# Fitting a helical minibinder to an N-acetyltransferase domain

A surface that mixes hydrocarbon, exposed backbone and acidic side chains poses a chemical problem: a binder must cover the nonpolar parts without leaving polar groups stranded away from water. The target here, an N-acetyltransferase domain-containing protein from Actinomycetes, offered such a surface, built from helices, strands and loops.

Target sequence: MFSLTYSDGHLLSTDPARIDLDLVHHWLSTDAYWALGRDRETTERSFAGSLPFGIYRPEDGRQVAVARVVTDGATFAWLCDVYVDRAARGRGLGGWLAGAVRDHLDELGVRRILLCTNDAHQVYAGVGFTPLDAPQRWMQLDRRPAVTPITGKEQSSTTPLTVEA

Starting binder, 69 residues: SLYEVAATANYLRQIAEFIYWYGTPLRKSGDEEERARLRARLDQLFSNYAEVAKRLERLTREAREELAQ

Predicted complex (target, then binder):
């Protein structure tokens, strides 16, 4: 089990039993631009098959952030569905979360971590992410239905770390 | 729930990945201080695995009962 305590007492944990899936589903399906309208089954299946990171506040243990990592624990990881509750922003939790993901994966020797973001480049750069050197080497096969909503089985998960500095 | 079963089974797999990762260098290390640190980490990982395995057993039984209704 991986867990850390932040300087202000926030707990970070990878135990899936701590994930408030109702809350996380609400955040992603209603306030995450890449996942708007995502159905509950997709939230459940994606989290059940991934490495989750949650942040919990010290006052009452309520979850205030989430990240989802898809990995084989060996060769690469995909970091997605990163969300910080709007009331908890401005405290450095997003940067802490991204750094904890990096450090946890580094412990396993997983040093290739990919993500896609529209608007959080500076947060991820702060923990060592860089743009792809050769984006033209990346290809996709996208066979999703033509009317894929922002919410469903998106081509790649993008995660605004909605950390306000 | 079926979600809890799947998520907990996946968690066991993740703990096993750490056991593999720390167990491999333990077999190779000649440094006694490093070996002691690795053993302590492995003891915790095996304990966590056993705890989560018990959790999974309970969750699977509960899910099967729920589906029978």
């Amino acid at each position: 089990m991986f867990s850390l305590t932040y300087s202000d007492g926030h707990l970070l944990s990878t135990d899936p039993a701590r994930i408030d899936l109702d809350l996380v589903h609400h955040w992603l399906s209603t306030d995450a631009y890449w996942a708007l309208g995502r159905d509950r089954e997709t939230t459940e299946r994606s989290f059940a098959g991934s490495l989750p990171f949650g942040i919990y506040r010290p006052e009452d243990g309520r979850q205030v952030a989430v990240a989802r990592v898809v990995t084989d624990g060996a060769t690469f990881a995909w970091l997605c569905d990163v969300y910080v509750d709007r009331a908890a922003r401005g405290r450095g939790l997003g940067g802490w979360l991204a750094g904890a993901v990096r450090d946890h994966l580094d412990e396993l020797g997983v040093r290739r971590i990919l993500l896609c973001t529209n608007d959080a480049h500076q947060v991820y750069a702060g923990v060592g992410f860089t743009p792809l050197d050769a984006p033209q080497r990346w290809m996709q096969l996208d066979r999703r239905p033509a009317v894929t909503p922002i919410t469903g089985k998106e081509q790649s998960s993008t995660t605004p770390l909605t950390v306000e500095a | 729930s079926l979600y809890e079963v799947a998520a907990t089974a996946n968690y066991l797999r993740q703990i096993a990945e750490f056991i593999y990762w720390y167990g491999t260098p333990l077999r190779k290390s000649g440094d006694e201080e490093e070996r002691a640190r690795l053993r302590a980490r492995l003891d915790q990982l095996f304990s966590n695995y056993a705890e989560v395995a018990k959790r999974l057993e309970r969750l699977t039984r509960e899910a099967r009962e729920e589906l029978a209704q």

The binder laid its first helix across the site, while its second helix added contacts to acidic target residues. Nothing was measured in a laboratory; every structure and outcome came from computational prediction.

## Binder positions 3 and 48

Tyr3→His made predicted binding much weaker. The binder's tyrosine had rested against target Leu21, Glu44, Phe47 and Ala48. With histidine, the binder could not be placed reliably, so any explanation is tentative, but a smaller, more polar ring may have covered this patch poorly.

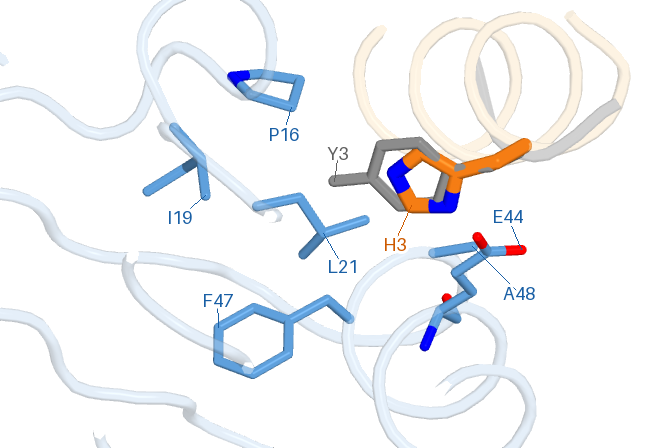
Tyr3→His beside target Leu21, Glu44, Phe47 and Ala48, with the old side chain gray, the new one orange and target residues blue. In every panel, a dashed line is a polar contact in that particular model; only those that persist from model to model count as bonds in the text.

Asn48→Glu probably left the binder holding the target about as tightly, by prediction. On the second helix, asparagine had only grazed target Met1, whereas the longer glutamate lay against it and hydrogen-bonded to its backbone. The added contact brought no clear benefit, and the swap was not kept.

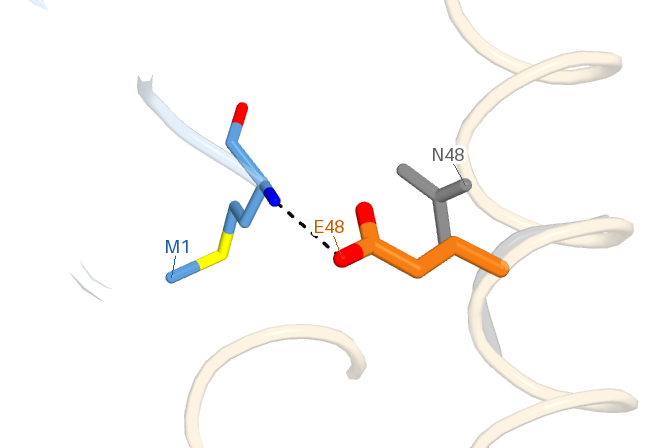
Asn48→Glu beside target Met1.

## The middle of the first helix and the target's N-terminus

The double swap Gln14→Phe/Glu17→Leu boosted predicted affinity. Glutamine had touched target Leu51 and hydrogen-bonded to the backbone of Ser50. Phenylalanine gave up that bond but covered both Leu51 and Thr71 on the target's strands, and binder Tyr11 gained contact with target Thr14. Binder position 17 only skimmed target Asp72, Gly73 and Leu108, before and after. Burying more nonpolar surface may have helped, as may removing a negative charge near Asp72. Both swaps were carried forward in the best design so far.

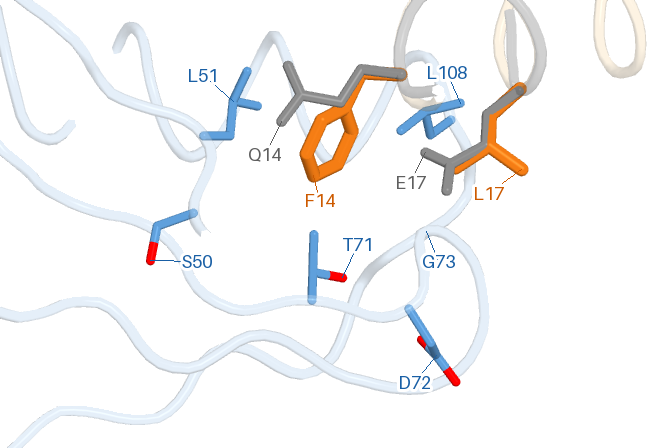
Gln14→Phe/Glu17→Leu with target Ser50, Leu51, Thr71, Asp72 and Leu108.

Tyr11→His/Phe14→Ile left the design a weaker binder in the prediction. Tyrosine had spanned target Met1, Thr14, Asp15 and Pro16, but histidine reached only Pro16. Isoleucine kept target Leu51 and lost Thr71, and binder Asn10 and Tyr22 also lost contacts. Both side chains had shrunk, so this variant alone could not apportion the cost.

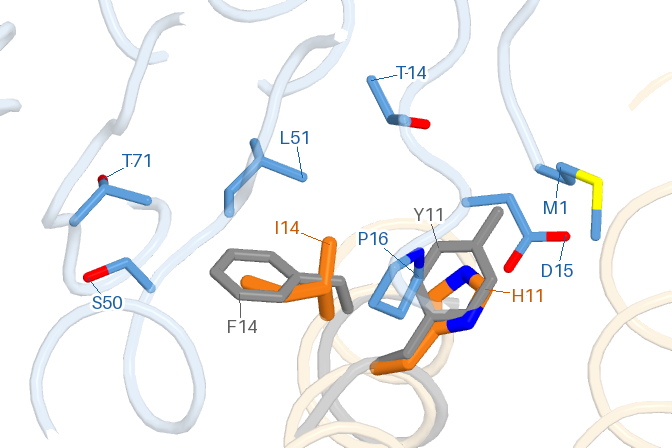
Tyr11→His/Phe14→Ile with target Met1, Thr14, Asp15, Pro16, Leu51 and Thr71.

When Asn48→Glu was made again, now alongside binder Phe14 and Leu17, modelled binding stayed roughly put. Glutamate once more touched target Met1 more fully than asparagine had, this time without the hydrogen bond. Asparagine was retained.

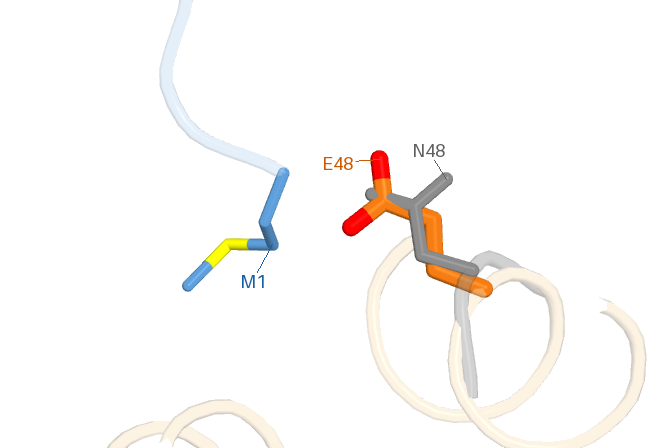
Asn48→Glu next to target Met1.

## Along the first helix, near target Ala48

Asn10→Glu/Leu17→Met made computed binding weaker. The asparagine had hydrogen-bonded to the backbone of target Ala48 and Ser50, while glutamate merely lay against Gly49 and Ser50. An amide can donate hydrogen bonds and a carboxylate cannot, which may explain the loss. Methionine made firmer contact with target Asp72 and Leu108, but its own effect was not isolated.

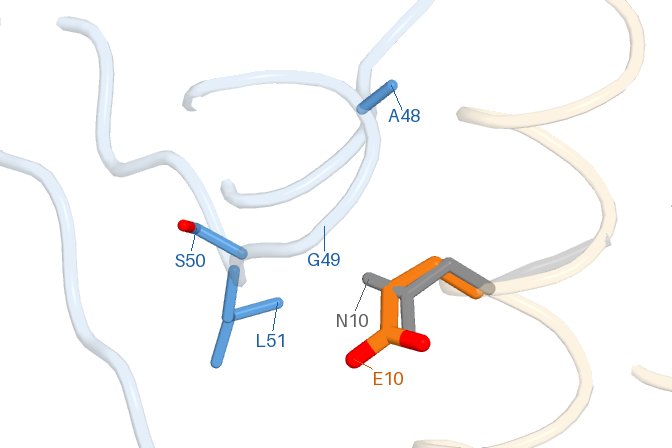
Asn10→Glu beside target Ala48, Gly49, Ser50 and Leu51.

Tyr3→Ser/Arg13→Gln was predicted to leave the binder gripping less tightly. Serine kept only Glu44 from the target patch that tyrosine had covered, and binder Asn10 lost its bond to target Ala48. Arginine had made just fleeting contact with target Thr71 and Asp72, and glutamine made none that lasted. The missing ring was the likelier cause, though the swaps came together.

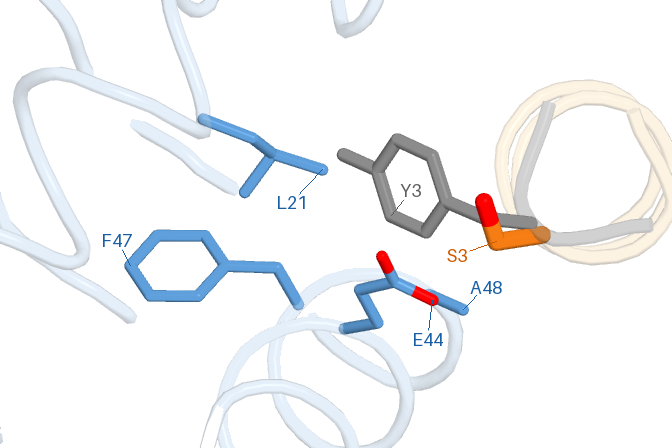
Tyr3→Ser with target Leu21, Glu44, Phe47 and Ala48.

The Ala7→Lys swap compromised predicted affinity. Alanine had brushed target Pro16 and Ala48; lysine pressed against both and hydrogen-bonded to the Pro16 backbone. However, binder Tyr3 lost target Phe47, and binder Tyr11 lost target Thr14. The long side chain seemed to win its contacts at the expense of its neighbours on the same helical face.

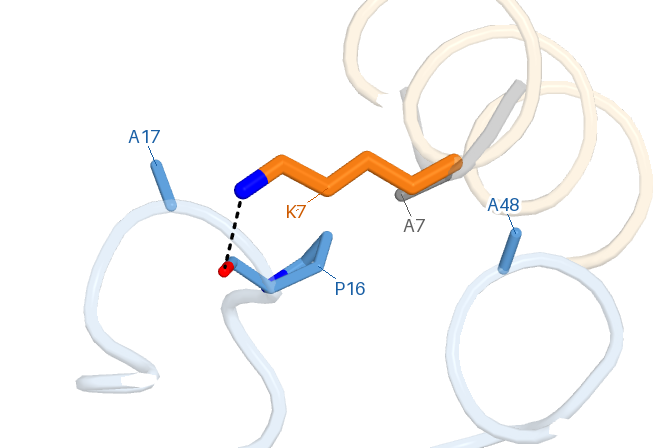
Ala7→Lys among target Pro16, Ala17 and Ala48.

## The second helix and the end of the first

Asn48→Asp left the design a stronger binder, as modelled, and joined the best design so far. Where asparagine had hardly reached target Met1, aspartate hydrogen-bonded to its backbone. Glutamate had once made such a bond without benefit, so the bond alone was not the explanation. Perhaps the shorter side chain placed its charge better, or gave up less freedom on binding.

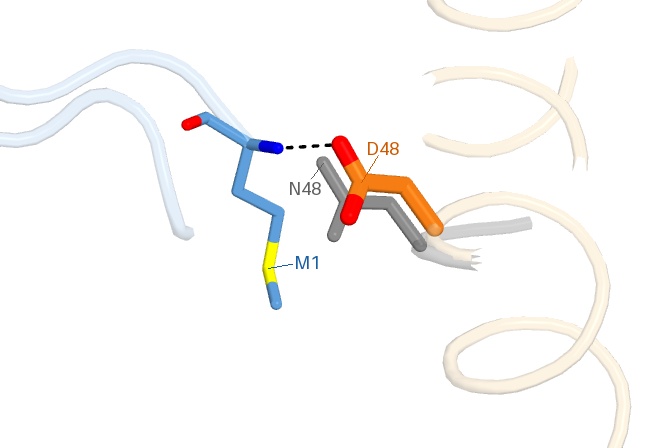
Asn48→Asp beside target Met1.

With Arg55→Met, predicted binding went down sharply. The arginine, on the second helix, had formed a salt bridge with target Asp15, and uncharged methionine found no lasting partner. Binder Tyr11 also lost its contact with target Leu51 and a hydrogen bond to Thr14, suggesting that the bridge helped seat this whole region.

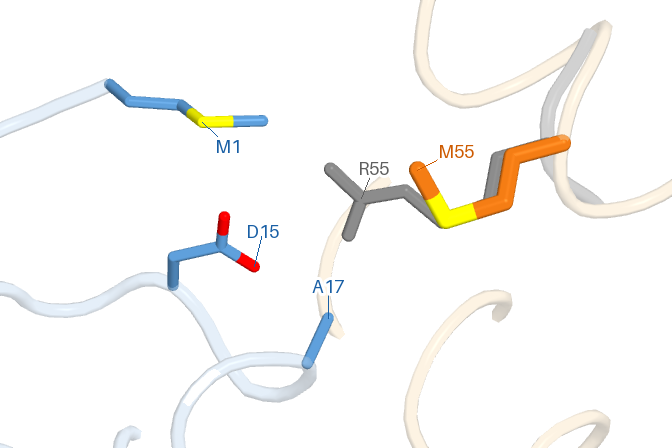
Arg55→Met with target Met1, Asp15 and Ala17.

Pro25→Lys made computed binding stronger and was carried forward. Neither residue touched the target steadily. Elsewhere, binder Ala7 settled against target Ala48, while binder Tyr22 lost its hold on target Glu107, so the contacts did not clearly explain the gain. Proline lacks the backbone NH that a helix uses for hydrogen bonding, and replacing it may have steadied the first helix.

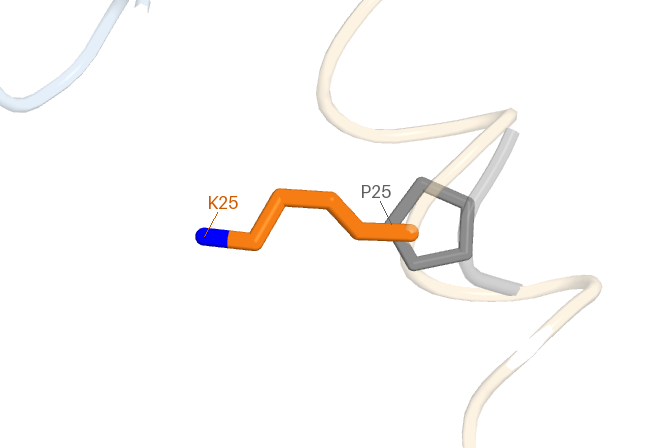
Pro25→Lys, with no target residue near enough to be drawn.

Arg55→Tyr was expected to leave the binder attached far less tightly. The salt bridge to target Asp15 vanished, the new ring made no stable contact, and binder Tyr11 came away from target Thr14 and Leu51. Bulk and a hydroxyl group were apparently no substitute for a long, positively charged side chain.

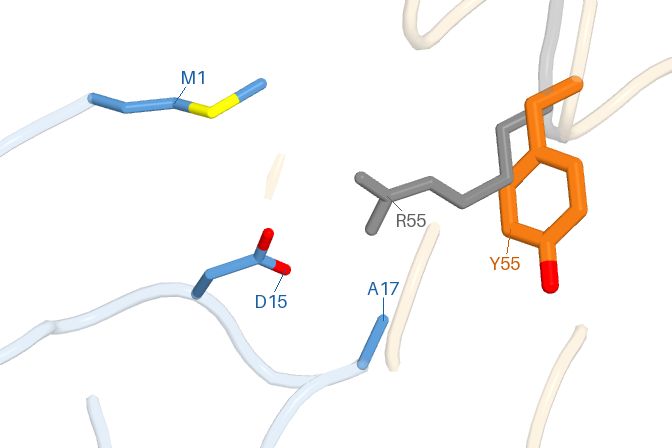
Arg55→Tyr with target Met1, Asp15 and Ala17.

## Binder positions 11 and 14

The Tyr11→Ile/Arg55→Asp pair severely compromised modelled affinity. Isoleucine kept target Met1 and Pro16 but lost Asp15, Leu51 and Thr14, including the hydrogen bond. Aspartate made no steady contact and put a negative charge where target Asp15 had found a positive one. Losing the arginine had been very costly in other variants, so the isoleucine's share remained unknown.

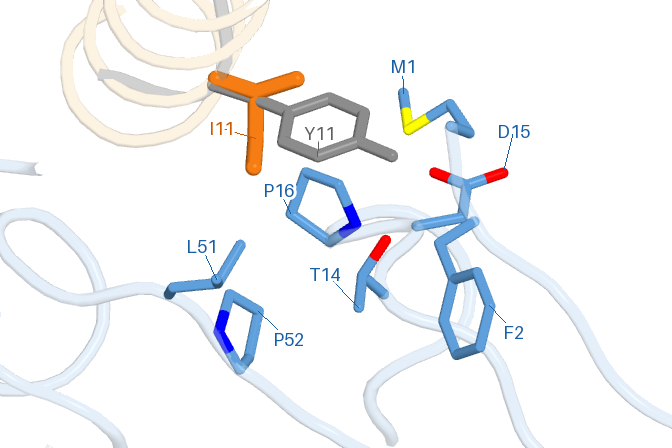
Tyr11→Ile with target Met1, Thr14, Asp15, Pro16 and Leu51.

Phe14→Ile on its own left an about equally good binder in the prediction. Isoleucine held target Leu51 but not Thr71, and binder Ala7 and Asn10 lost touch with target Ala48. Nonpolar cover for Leu51 thus appeared sufficient. This also pointed to histidine as the likelier burden in Tyr11→His/Phe14→Ile, although the rest of the binder had changed since then. Phenylalanine stayed.

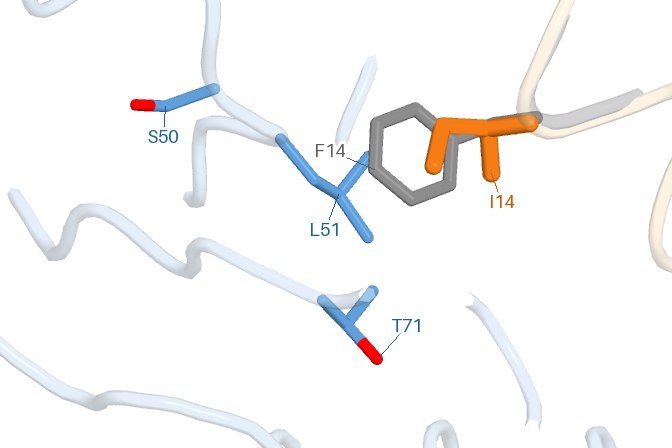
Phe14→Ile beside target Ser50, Leu51 and Thr71.

## The opening turns of the first helix

When Tyr3→Asn was made, computed binding went down. Like serine, asparagine touched target Glu44 but missed Leu21, Phe47 and Ala48. Every replacement tried here was smaller and less hydrophobic than tyrosine, consistent with a patch that favored a broad aromatic face. Size alone did not explain why histidine had fared so badly.

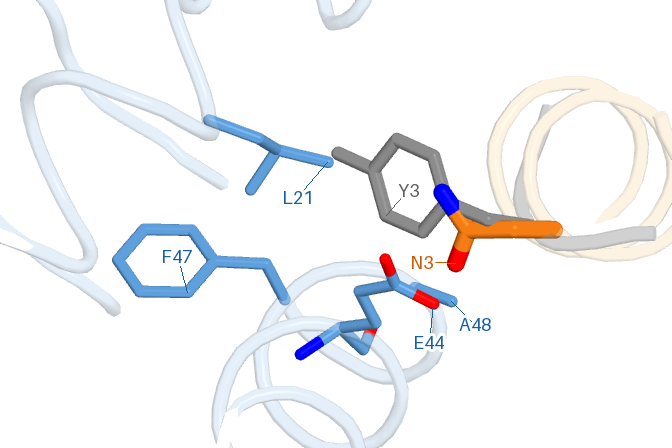
Tyr3→Asn with target Leu21, Glu44, Phe47 and Ala48.

Ala6→Arg made predicted binding weaker. Arginine lay against target Ala48 more fully than alanine had, but it also brought its positive charge close to target Arg45. Repulsion between the two plausibly outweighed the extra contact.

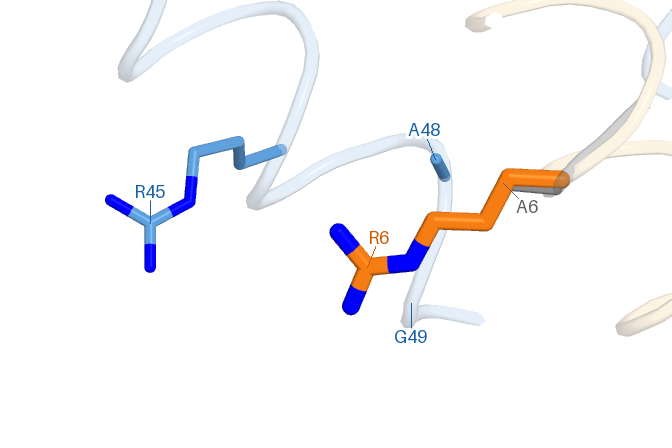
Ala6→Arg near target Arg45, Ala48 and Gly49.

Ala7→Pro probably left the binder holding on far less tightly, as modelled. Proline touched target Ala48 just as alanine had, but binder Tyr3 lost target Phe47 and Ala48, and binder Asn10 lost its bond to the Ala48 backbone. Proline may have distorted the helix. As with lysine at this position, the lost contacts belonged to the neighbours.

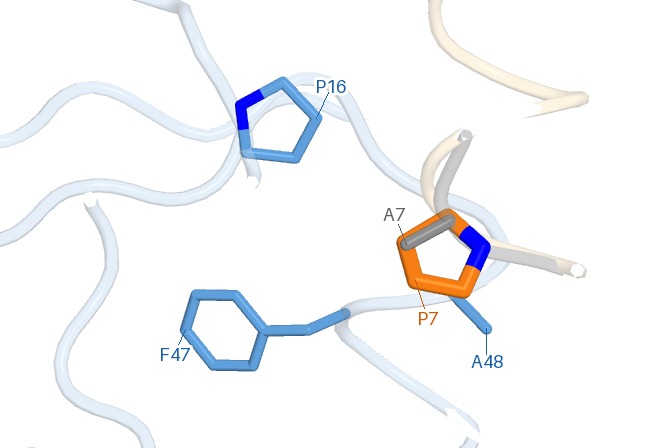
Ala7→Pro among target Pro16, Phe47 and Ala48.

## Around target Asp15 and Glu107

The Arg55→Glu swap cut predicted affinity steeply. Glutamate could not replace the salt bridge to target Asp15 and made no lasting contact, and binder Tyr11 again lost target Thr14 and Leu51. Neutral replacements had also cost a great deal, so the missing bridge was a simpler explanation than charge repulsion.

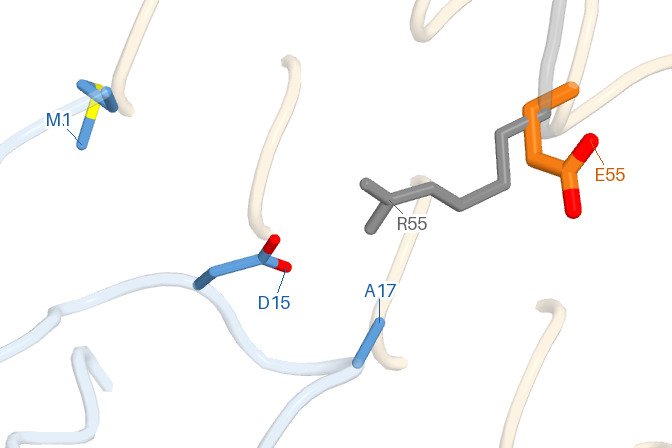
Arg55→Glu with target Met1, Asp15 and Ala17.

Phe18→Val left the design a weaker binder by computation. The ring had stretched across His104, Glu107 and Leu108 on a target helix, whereas valine reached only Leu108. Binder Phe14 traded target Thr71 for Leu108, and binder Tyr22 regained a hydrogen bond to target Glu107, but these adjustments apparently did not repay the lost coverage.

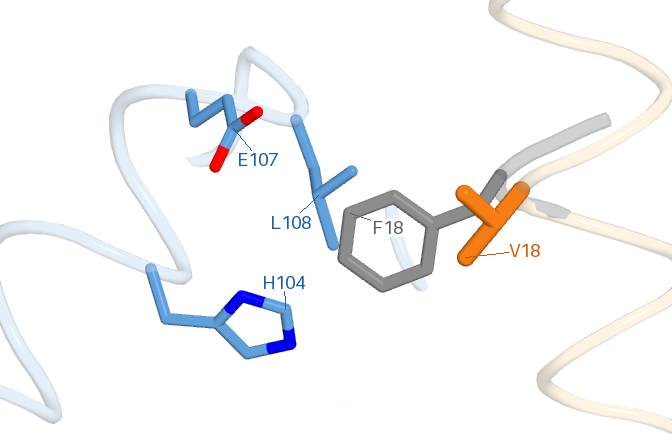
Phe18→Val beside target His104, Glu107 and Leu108.

## The interface as a whole

The best design overall carried Gln14→Phe/Glu17→Leu/Pro25→Lys/Asn48→Asp. Its interface was modelled with confidence, and its predicted binding was far better than that of the starting design.

Final sequence: SLYEVAATANYLRFIALFIYWYGTKLRKSGDEEERARLRARLDQLFSDYAEVAKRLERLTREAREELAQ

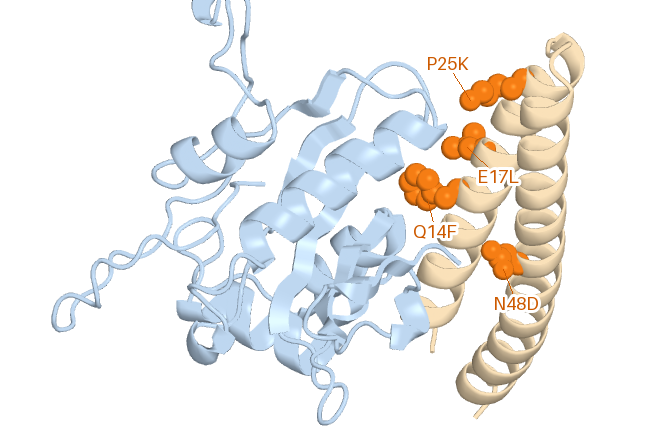
The final complex, with the target pale blue, the binder pale orange and the side chains that differ from the start shown as orange spheres.

The predictions favored a row of large side chains along the binder's first helix: tyrosine at 3 against target Leu21 and Phe47, probably tyrosine at 11 across target Thr14 to Pro16, phenylalanine or isoleucine at 14 over target Leu51, and phenylalanine at 18 against target His104, Glu107 and Leu108. Binder Asn10 appeared to suit the exposed target backbone. Binder Trp21 touched target Glu107 to Gly109 but was never varied.

On the second helix, they strongly favored Arg55 opposite target Asp15, and preferred a short aspartate at 48 beside target Met1. Away from the contacts, they preferred lysine to proline at binder position 25. They disfavored any tested replacement of binder Arg55, smaller side chains at 3 or 18, lysine or proline in place of the compact alanine at 7, and a positive charge at 6, next to target Arg45.